User: The target is the IrrE N-terminal-like domain-containing protein from Clostridiaceae.

Target sequence: MFIEEYIQRKVKRLIKKAGTSNPEGIIKTRLKSADFKYVPLCKNINGYYIYISGKKKIIRVNSELKGAEKQFVVLHETGHCILDHRGIILLDRSNSISKLKEEYDADLFAACSFKIYNNINKFNLNNICMPEYIRSLVNKFL

Starting nanobody, numbered sequentially along the chain: QVQLQESGGGLVQAGGSLRLSCAASGSISLIIAMGWYRQAPGKQREFVAISDPFGDFIAGSVKGRFTISRDNAKNTVYLQMNSLEPEDTAVYYCNVLSVRRDYWGQGTQVTVSA

The two are predicted to dock like this:
Amino acid sequence: MFIEEYIQRKVKRLIKKAGTSNPEGIIKTRLKSADFKYVPLCKNINGYYIYISGKKKIIRVNSELKGAEKQFVVLHETGHCILDHRGIILLDRSNSISKLKEEYDADLFAACSFKIYNNINKFNLNNICMPEYIRSLVNKFL
Amino acid sequence: QVQLQESGGGLVQAGGSLRLSCAASGSISLIIAMGWYRQAPGKQREFVAISDPFGDFIAGSVKGRFTISRDNAKNTVYLQMNSLEPEDTAVYYCNVLSVRRDYWGQGTQVTVSA
């Protein structure tokens, strides 16, 4: 099974259980183990994720993020929680796909979730404003 | 390059106390979080404590006995370990998350004798 299919199954189950595809709604309903906050961070840092235990994680998202980037970053950090990634993971403001499997899988999780929330399909993909690295990742689920 | 200097480990009797410190120096970007992990022989490395600007977090197994504090002016994190037990015997590693990457210390041995 391709990683995209696995991620898609995880995302669809999560959204069904949460009753919403809204990124903040998912956090409020499904991520009770996460200490989530929007916080001021350096412009080149999107957020970070710290695994403490199966019942406790830290998520911080840069409070300066707006629009599509904000949604994607929130969903990326949600991906770390849902995929039970362990460790300390910094998400810098990179326009490149990560070489680390966990970061890549979190990006796929975010892209799949972002696609669903924004009702993106193969017919409207190029008409919706988003950073190109996000568009490239979303395309993997179309 | 960032260098981490750990100190304060050693041998102590059960019920005793130790204070670990870890100072970050060198080409330091903005430090986000500082913390401690430990690894006992034959076990996986486990979380002990971490401090970011928005809170301190302590592992349940040591809550009430261990506390974490930071001196941001010195880029130094401290782990106060009280009421030490033989089960606390481990190599303790400092971890520092900066805006570029995380850094790990070489570890300091803590040995708690009965």
């Amino acid at each position: 099974m391709f990683i995209e299919e696995y991620i898609q199954r995880k995302v669809k189950r999560l959204i069904k259980k949460a009753g919403t595809s809204n990124p903040e709604g998912i956090i409020k309903t499904r991520l009770k183990s996460a200490d989530f906050k929007y916080v001021p961070l350096c412009k080149n840092i999107n957020g970070y994720y710290i695994y403490i235990s199966g019942k406790k994680k830290i998520i911080r998202v840069n409070s300066e993020l707006k629009g599509a980037e904000k949604q994607f970053v929130v969903l990326h950090e949600t991906g770390h929680c849902i995929l039970d990634h362990r460790g300390i993971i910094l998400l810098d403001r990179s326009n490149s796909i990560s070489k680390l499997k966990e970061e890549y899988d979190a990006d796929l999780f975010a892209a799949c979730s972002f696609k669903i929330y924004n009702n993106i399909n193969k017919f409207n993909l190029n008409n919706i404003c988003m950073p190109e690295y996000i568009r490239s990742l979303v395309n993997k689920f179309l | 390059q960032v260098q981490l200097q750990e100190s304060g480990g050693g041998l102590v009797q059960a019920g005793g106390s130790l204070r670990l410190s870890c100072a970050a120096s060198g080409s330091i970007s903005l430090i986000i979080a500082m913390g401690w992990y430990r690894q006992a022989p034959g076990k996986q490395r486990e979380f002990v404590a971490i401090s970011d600007p928005f809170g301190d977090f302590i592992a349940g197994s040591v809550k009430g006995r261990f506390t974490i504090s930071r001196d941001n002016a010195k880029n130094t994190v401290y782990l106060q370990m009280n009421s030490l037990e033989p089960e606390d015997t481990a190599v303790y590693y400092c971890n520092v998350l900066s805006v570029r990457r995380d850094y790990w210390g070489q570890g300091t041995q803590v040995t708690v004798s009965a």

Advisor: Every structure and binding outcome here is computed, and nothing is measured.

User: The first variant is I32F/R101G. The binder's Ile32, in CDR1, rests against target Tyr48, while Arg101 in CDR3 makes no lasting contact. What happens?

Advisor: Predicted binding is stronger, and this variant becomes the incumbent. Phe32 keeps target Tyr48 and also reaches Leu41, Ile45 and Leu90. Gly101 grazes target Leu90, and binder Phe54 gains target Lys37. The larger ring plausibly covers more of a hydrophobic patch, though the two mutations share the credit.

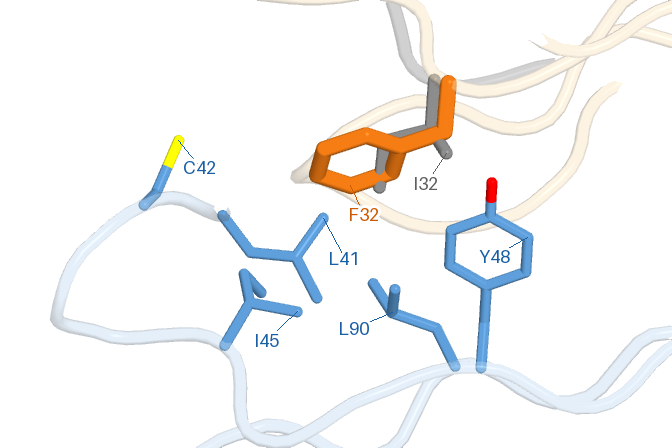
I32F near target Leu41, Ile45, Tyr48 and Leu90, with the old side chain gray, the new one orange and target residues blue. The close-ups each come from a single predicted structure, whose polar contacts are dashed; the discussion ignores those that don't recur across predictions.

User: What about I50D/L97R? Binder Ile50, in CDR2, meets the target's own Ile50, and Leu97 in CDR3 lies against target Tyr48 and Ile88.

Advisor: It ranks far worse, and no reliable binding arrangement emerges. Both mutations put charges against largely nonpolar surface, where shedding water is probably costly. Either could be responsible.

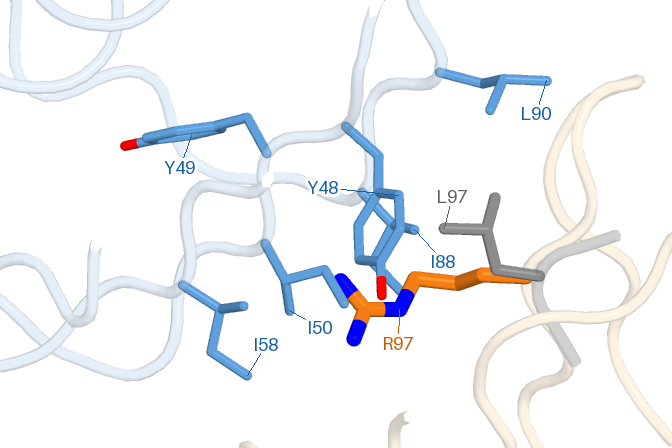
L97R overlaid on the incumbent's pose, near target Tyr48, Ile50, Ile88 and Leu90.

User: Next is F32V/D52T. Phe32 covers that hydrophobic patch, and binder Asp52 forms a hydrogen bond to target Tyr48 and a salt bridge with Arg60.

Advisor: Predicted binding is much weaker, with the nanobody's placement too uncertain to read contacts. Valine has less reach and threonine cannot form a salt bridge, so both changes may cost something.

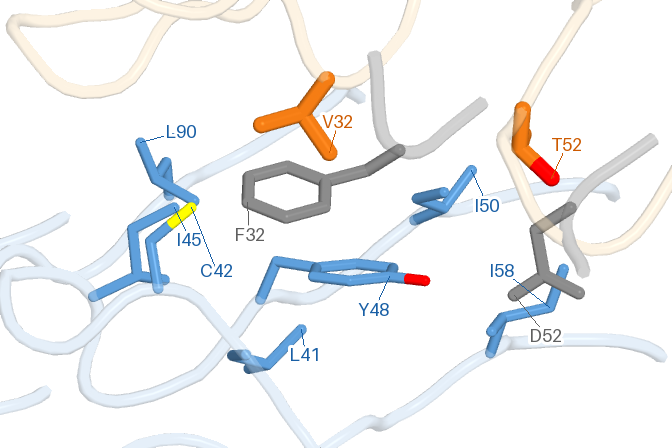
F32V/D52T with target Leu41, Ile45, Tyr48, Ile50 and Leu90.

User: And F32M alone, replacing the ring that touches target Leu41, Ile45, Tyr48 and Leu90?

Advisor: It ranks about the same, so the incumbent keeps Phe32. Met32 holds target Leu41 and Tyr48 but not Ile45 or Leu90. A long, flexible hydrophobic side chain apparently serves here too, so aromaticity seems optional.

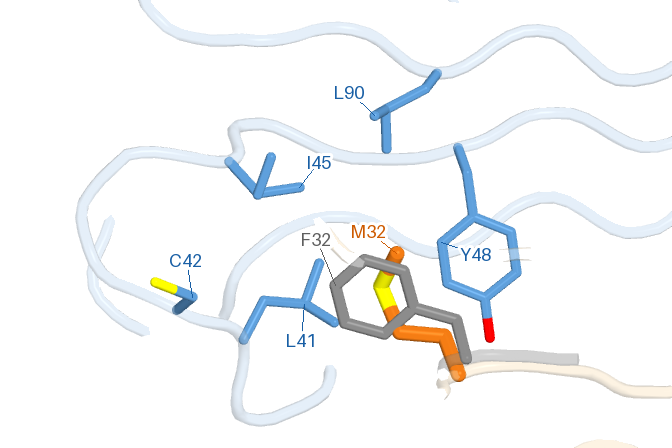
F32M beside target Leu41, Ile45, Tyr48 and Leu90.

User: Binder Ala33, in CDR1, only brushes target Ile50. How does A33L fare?

Advisor: Far worse than the incumbent. Leu33 contacts target Tyr48 and Ile50, while binder Phe54 loses target Arg60. There may be too little room for leucine, so that fitting it in disturbs the neighboring interface.

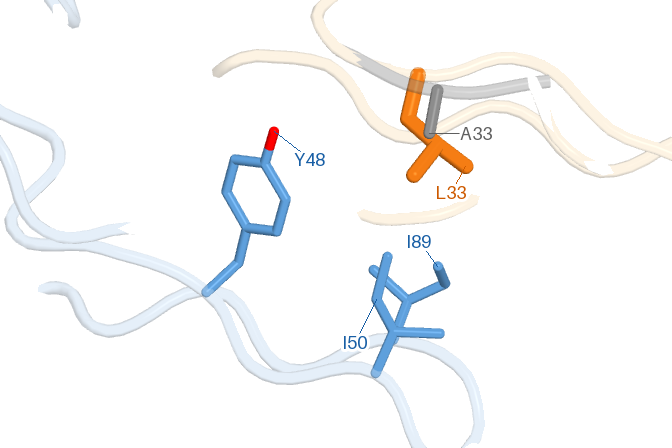
A33L beside target Tyr48, Ile50 and Ile89.

User: What does L97P do to the leucine that sits against target Tyr48 and Ile88?

Advisor: Predicted binding weakens, and the pose shifts. Pro97 touches target Ile50 instead. Binder Phe54 gains a backbone hydrogen bond to target Lys37, but binder Leu30, Phe32 and Tyr37 lose target Cys42, Leu41 and Ile88, respectively. Proline's short reach and constrained backbone probably change how the nanobody sits.

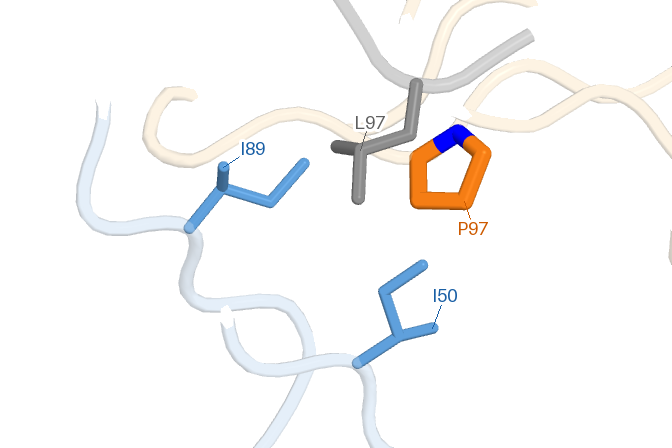
L97P near target Ile50 and Ile89, with the incumbent overlaid on the variant's pose.

User: Consider D52Y/F57I, both in CDR2. Asp52 bonds with target Tyr48 and Arg60, and Phe57 lies against target Asp35, Ile52, Lys56 and Ile58.

Advisor: This ranks much worse, and the prediction settles on no dependable complex. Tyrosine replaces a compact negative charge with bulk, and isoleucine lacks the ring's broad face. Both could hurt, but their effects cannot be separated.

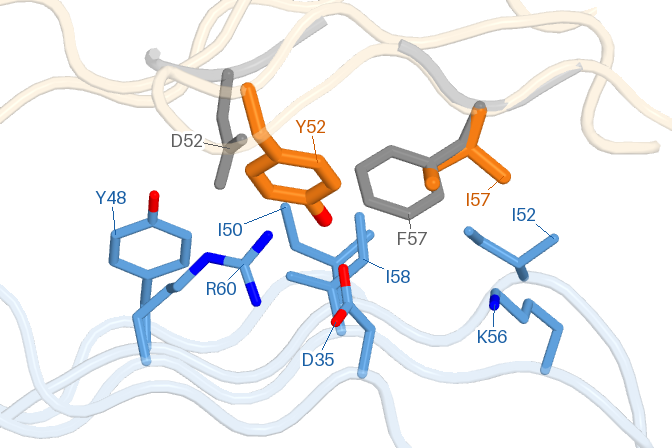
F57I/D52Y overlaid on the incumbent's pose, near target Asp35, Tyr48, Ile52, Ile58 and Arg60.

User: How about L30I/F54L? Binder Leu30, in CDR1, touches target Cys42, and Phe54 in CDR2 touches target Lys37, Val39 and Arg60.

Advisor: Predicted binding is essentially unchanged, and the incumbent stays. Ile30 and Leu54 keep the same partners. These similar hydrophobic side chains seem acceptable together, hinting that position 54 does not need a ring.

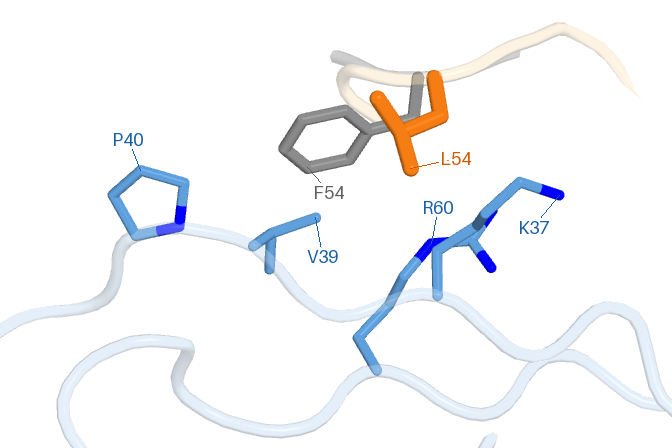
F54L with target Lys37, Val39, Pro40 and Arg60.

User: Now D52E/F57Y. Again, Asp52 pairs with target Tyr48 and Arg60, while Phe57 covers target Asp35, Ile52, Lys56 and Ile58.

Advisor: The variant ranks far worse. Glu52 preserves the hydrogen bond and salt bridge, and Tyr57 adds hydrogen bonds to target Asp35 and Arg60. However, binder Leu30, Phe32 and Tyr37 part from target Cys42, Leu41 and Ile88. Accommodating the longer side chains may pull hydrophobic contacts apart elsewhere, a cost the added bonds evidently do not repay.

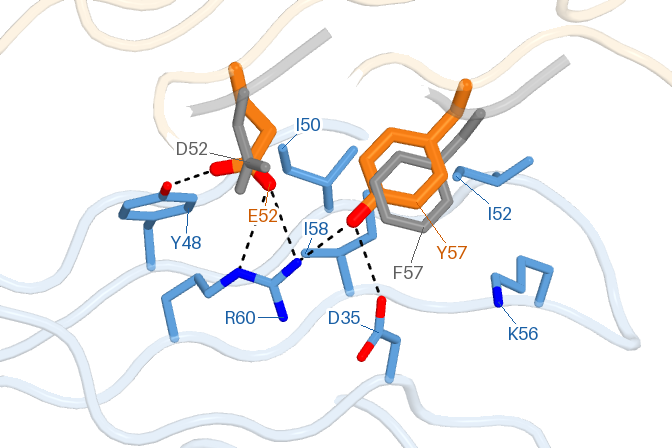
F57Y/D52E among target Asp35, Tyr48, Ile52, Ile58 and Arg60.

User: What of F54P/G101L? Phe54 meets target Lys37, Val39 and Arg60, and Gly101 just skims target Leu90.

Advisor: Predicted binding is weaker. Pro54 retains those partners, while Leu101 finds no consistent one. Binder Tyr37 loses target Ile88, and binder Val99 loses target Ile45. Both mutations restrict the backbone, so either might alter the fit of a loop.

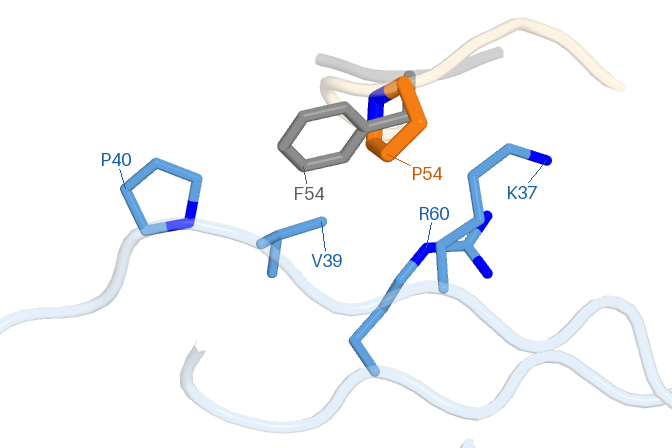
F54P beside target Lys37, Val39, Pro40 and Arg60.

User: Then P53L/D102N. Binder Pro53, in CDR2, lightly touches target Tyr48, and Asp102 in CDR3 lightly touches target Ile88.

Advisor: This ranks better and becomes the incumbent, with I32F/R101G carried along. Asn102 now rests against target Ile88, while Leu53 has no persistent contact. A neutral amide may suit that nonpolar neighbor better than a charge, though removing proline could also help CDR2.

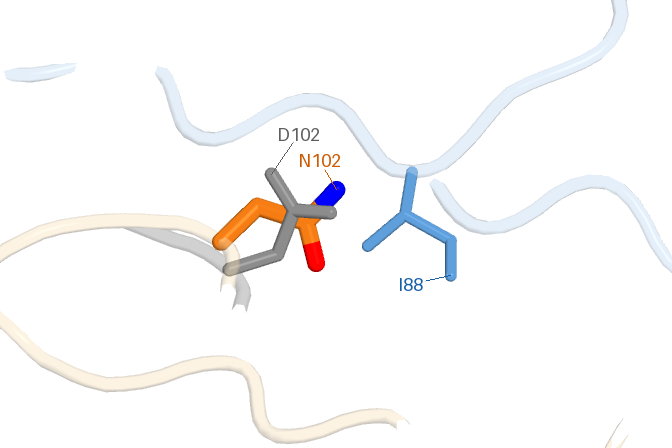
D102N next to target Ile88.

User: In this incumbent, Leu97 contacts target Tyr48, Ile50, Ile88 and Leu90. What happens with L97K?

Advisor: It ranks worse. Lys97 keeps only target Ile50 and Ile88. Binder Phe32 also loses target Leu41 and Ile45, and binder Tyr37 loses target Ile88. Lysine's carbon chain offers some packing, but its charged tip probably suits this hydrophobic site poorly.

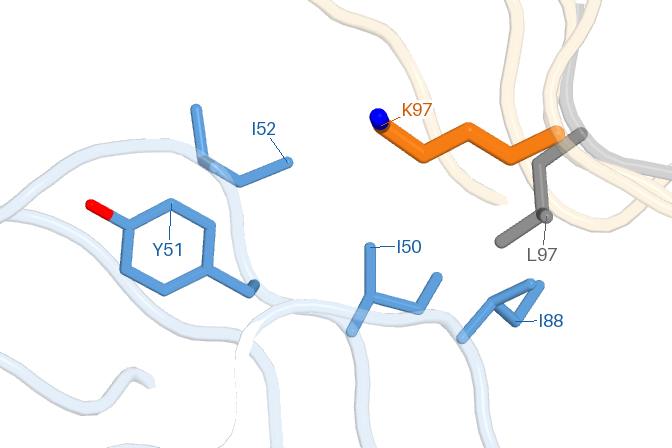
L97K near target Ile50, Tyr51, Ile52 and Ile88, with the incumbent overlaid on the variant's pose.

User: Binder Val99, in CDR3, sits against target Cys42. How does V99L compare?

Advisor: Predicted binding is weaker with leucine, which contacts target Ile45 instead. Valine's compact shape may fit this target loop better, but the exchange of partners does not clearly explain the drop.

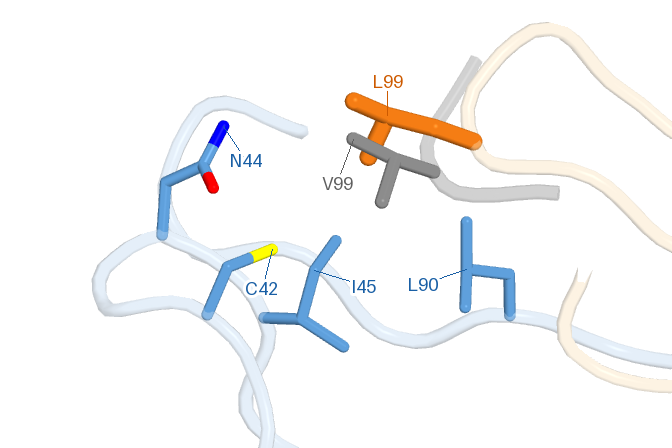
V99L near target Cys42, Asn44, Ile45 and Leu90.

User: And N102W, at the asparagine resting against target Ile88?

Advisor: That variant ranks worse. Trp102 still touches target Ile88, but the binder's framework residues Tyr37 and Trp104 lose it, and binder Val99 loses target Cys42. The bulky ring probably crowds out its neighbors, despite a new backbone hydrogen bond from binder Phe54 to target Lys37.

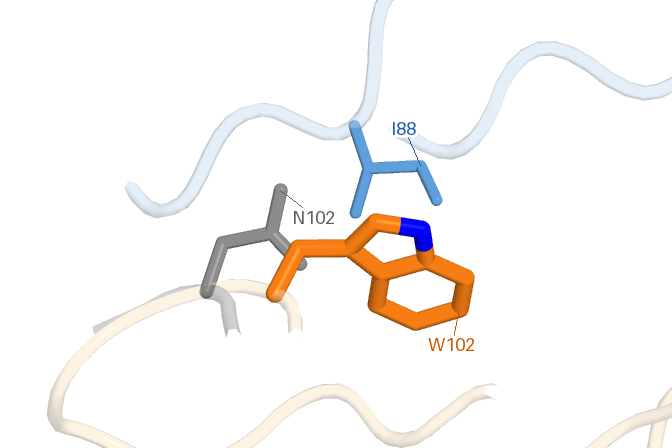
N102W next to target Ile88.

User: What about F32S/F54S? Phe32 spans target Leu41, Ile45, Tyr48 and Leu90, and Phe54 spans target Lys37, Val39 and Arg60.

Advisor: Weaker binding is predicted. Ser32 keeps only target Tyr48 and Ser54 only Lys37, although binder Leu53 gains target Val39. Lost hydrophobic coverage is a likely cause, but this pair cannot show which position matters.

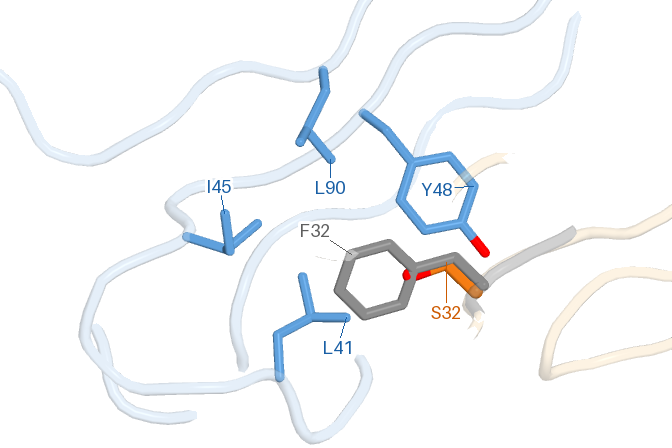
F32S with target Leu41, Ile45, Tyr48 and Leu90.

User: How does N102Q affect things, given Asn102's contact with target Ile88?

Advisor: The ranking holds about level, and Asn102 stays. Gln102 keeps the contact, though binder Trp104 loses its own with target Ile88. Either neutral amide seems to fit, and that loss alone appears to cost little.

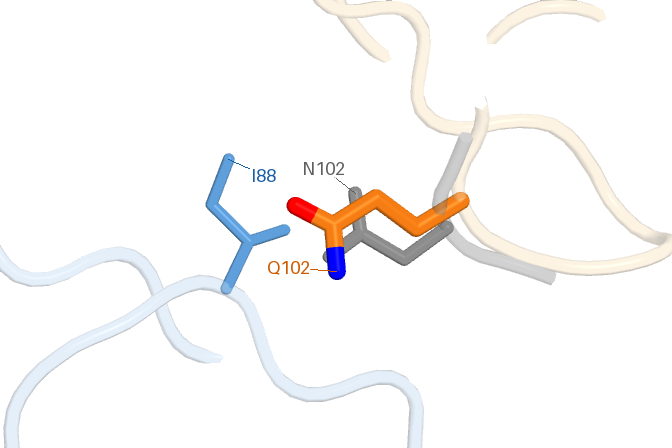
N102Q next to target Ile88.

User: What about F54A, at the ring lying against target Lys37, Val39 and Arg60?

Advisor: Predicted binding is stronger, making this the new incumbent. Ala54 only grazes those residues, while binder Leu53 gains target Val39. The ring is evidently dispensable, and removing it may let CDR2 settle more comfortably. This also suggests that Ser32 hurt the double serine variant, although serine and alanine need not behave alike at position 54.

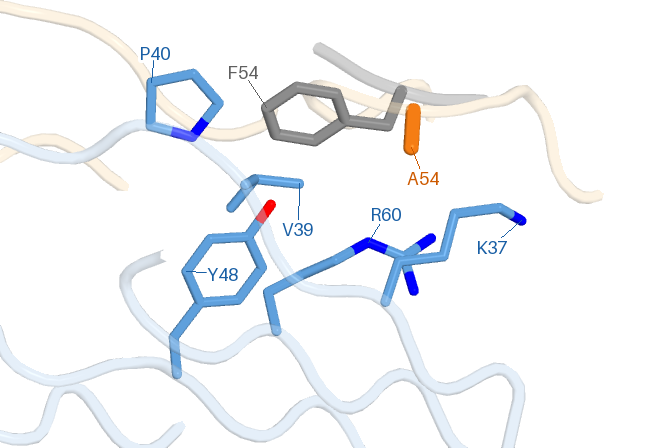
F54A near target Lys37, Val39, Pro40, Tyr48 and Arg60.

User: Take F32V/S98I. Phe32 contacts target Leu41, Ile45, Tyr48 and Leu90, while Ser98 in CDR3 only skims target Leu90.

Advisor: It ranks worse than the incumbent. Val32 retains just target Tyr48, and Ile98 still makes only glancing contact with Leu90. Binder Leu97 gains target Leu90, but binder Val99 and Trp104 lose target Cys42 and Ile88. Poorer coverage at position 32 would fit the earlier variants, though S98I may contribute.

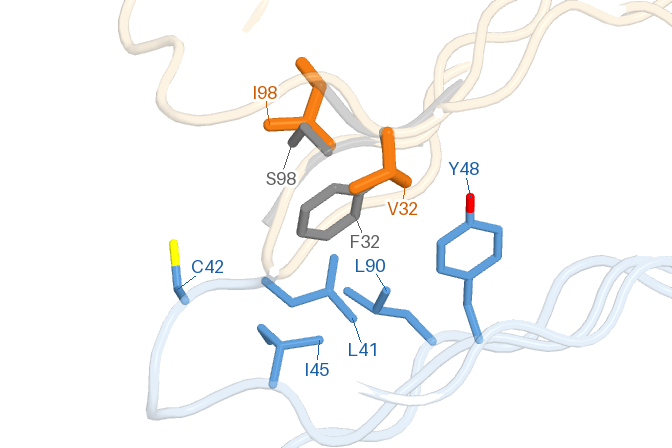
F32V/S98I among target Leu41, Cys42, Ile45, Tyr48 and Leu90.

User: Which design is best overall?

Advisor: The incumbent carrying I32F/P53L/F54A/R101G/D102N, which ranks far better than the start and has a confidently predicted interface.

Its sequence: QVQLQESGGGLVQAGGSLRLSCAASGSISLIFAMGWYRQAPGKQREFVAISDLAGDFIAGSVKGRFTISRDNAKNTVYLQMNSLEPEDTAVYYCNVLSVRGNYWGQGTQVTVSA

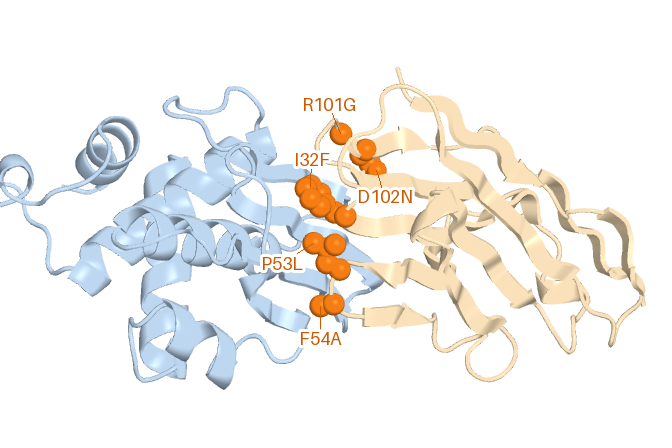
The final complex, with the target pale blue, the binder pale orange and side chains that differ from the start as orange spheres.

User: What does this target want from a binder?

Advisor: The predictions favor broad hydrophobic coverage with a well-placed charge. Binder position 32 suits a large nonpolar side chain, phenylalanine or methionine, against target Leu41 and Tyr48. Leucine is preferred at 97, against target Tyr48 and Ile88, and valine at 99, beside target Cys42 and Ile45. A neutral amide at 102 joins binder Tyr37 and Trp104 around target Ile88.

In CDR2, the favored arrangement keeps binder Ile50 on target Ile50, Asp52 bonded to target Tyr48 and Arg60, and Phe57 against target Asp35, Ile52 and Ile58. These positions change only in paired mutations, so their individual importance is uncertain. Binder Phe47 also meets target Ile52, and alanine at 54 is favored, with binder Leu53 reaching target Val39.

The predictions disfavor extra bulk at binder position 33, tryptophan at 102, charge or proline at 97, and probably short side chains at 32. They also caution against adding local contacts or hydrogen bonds at the expense of the surrounding hydrophobic fit.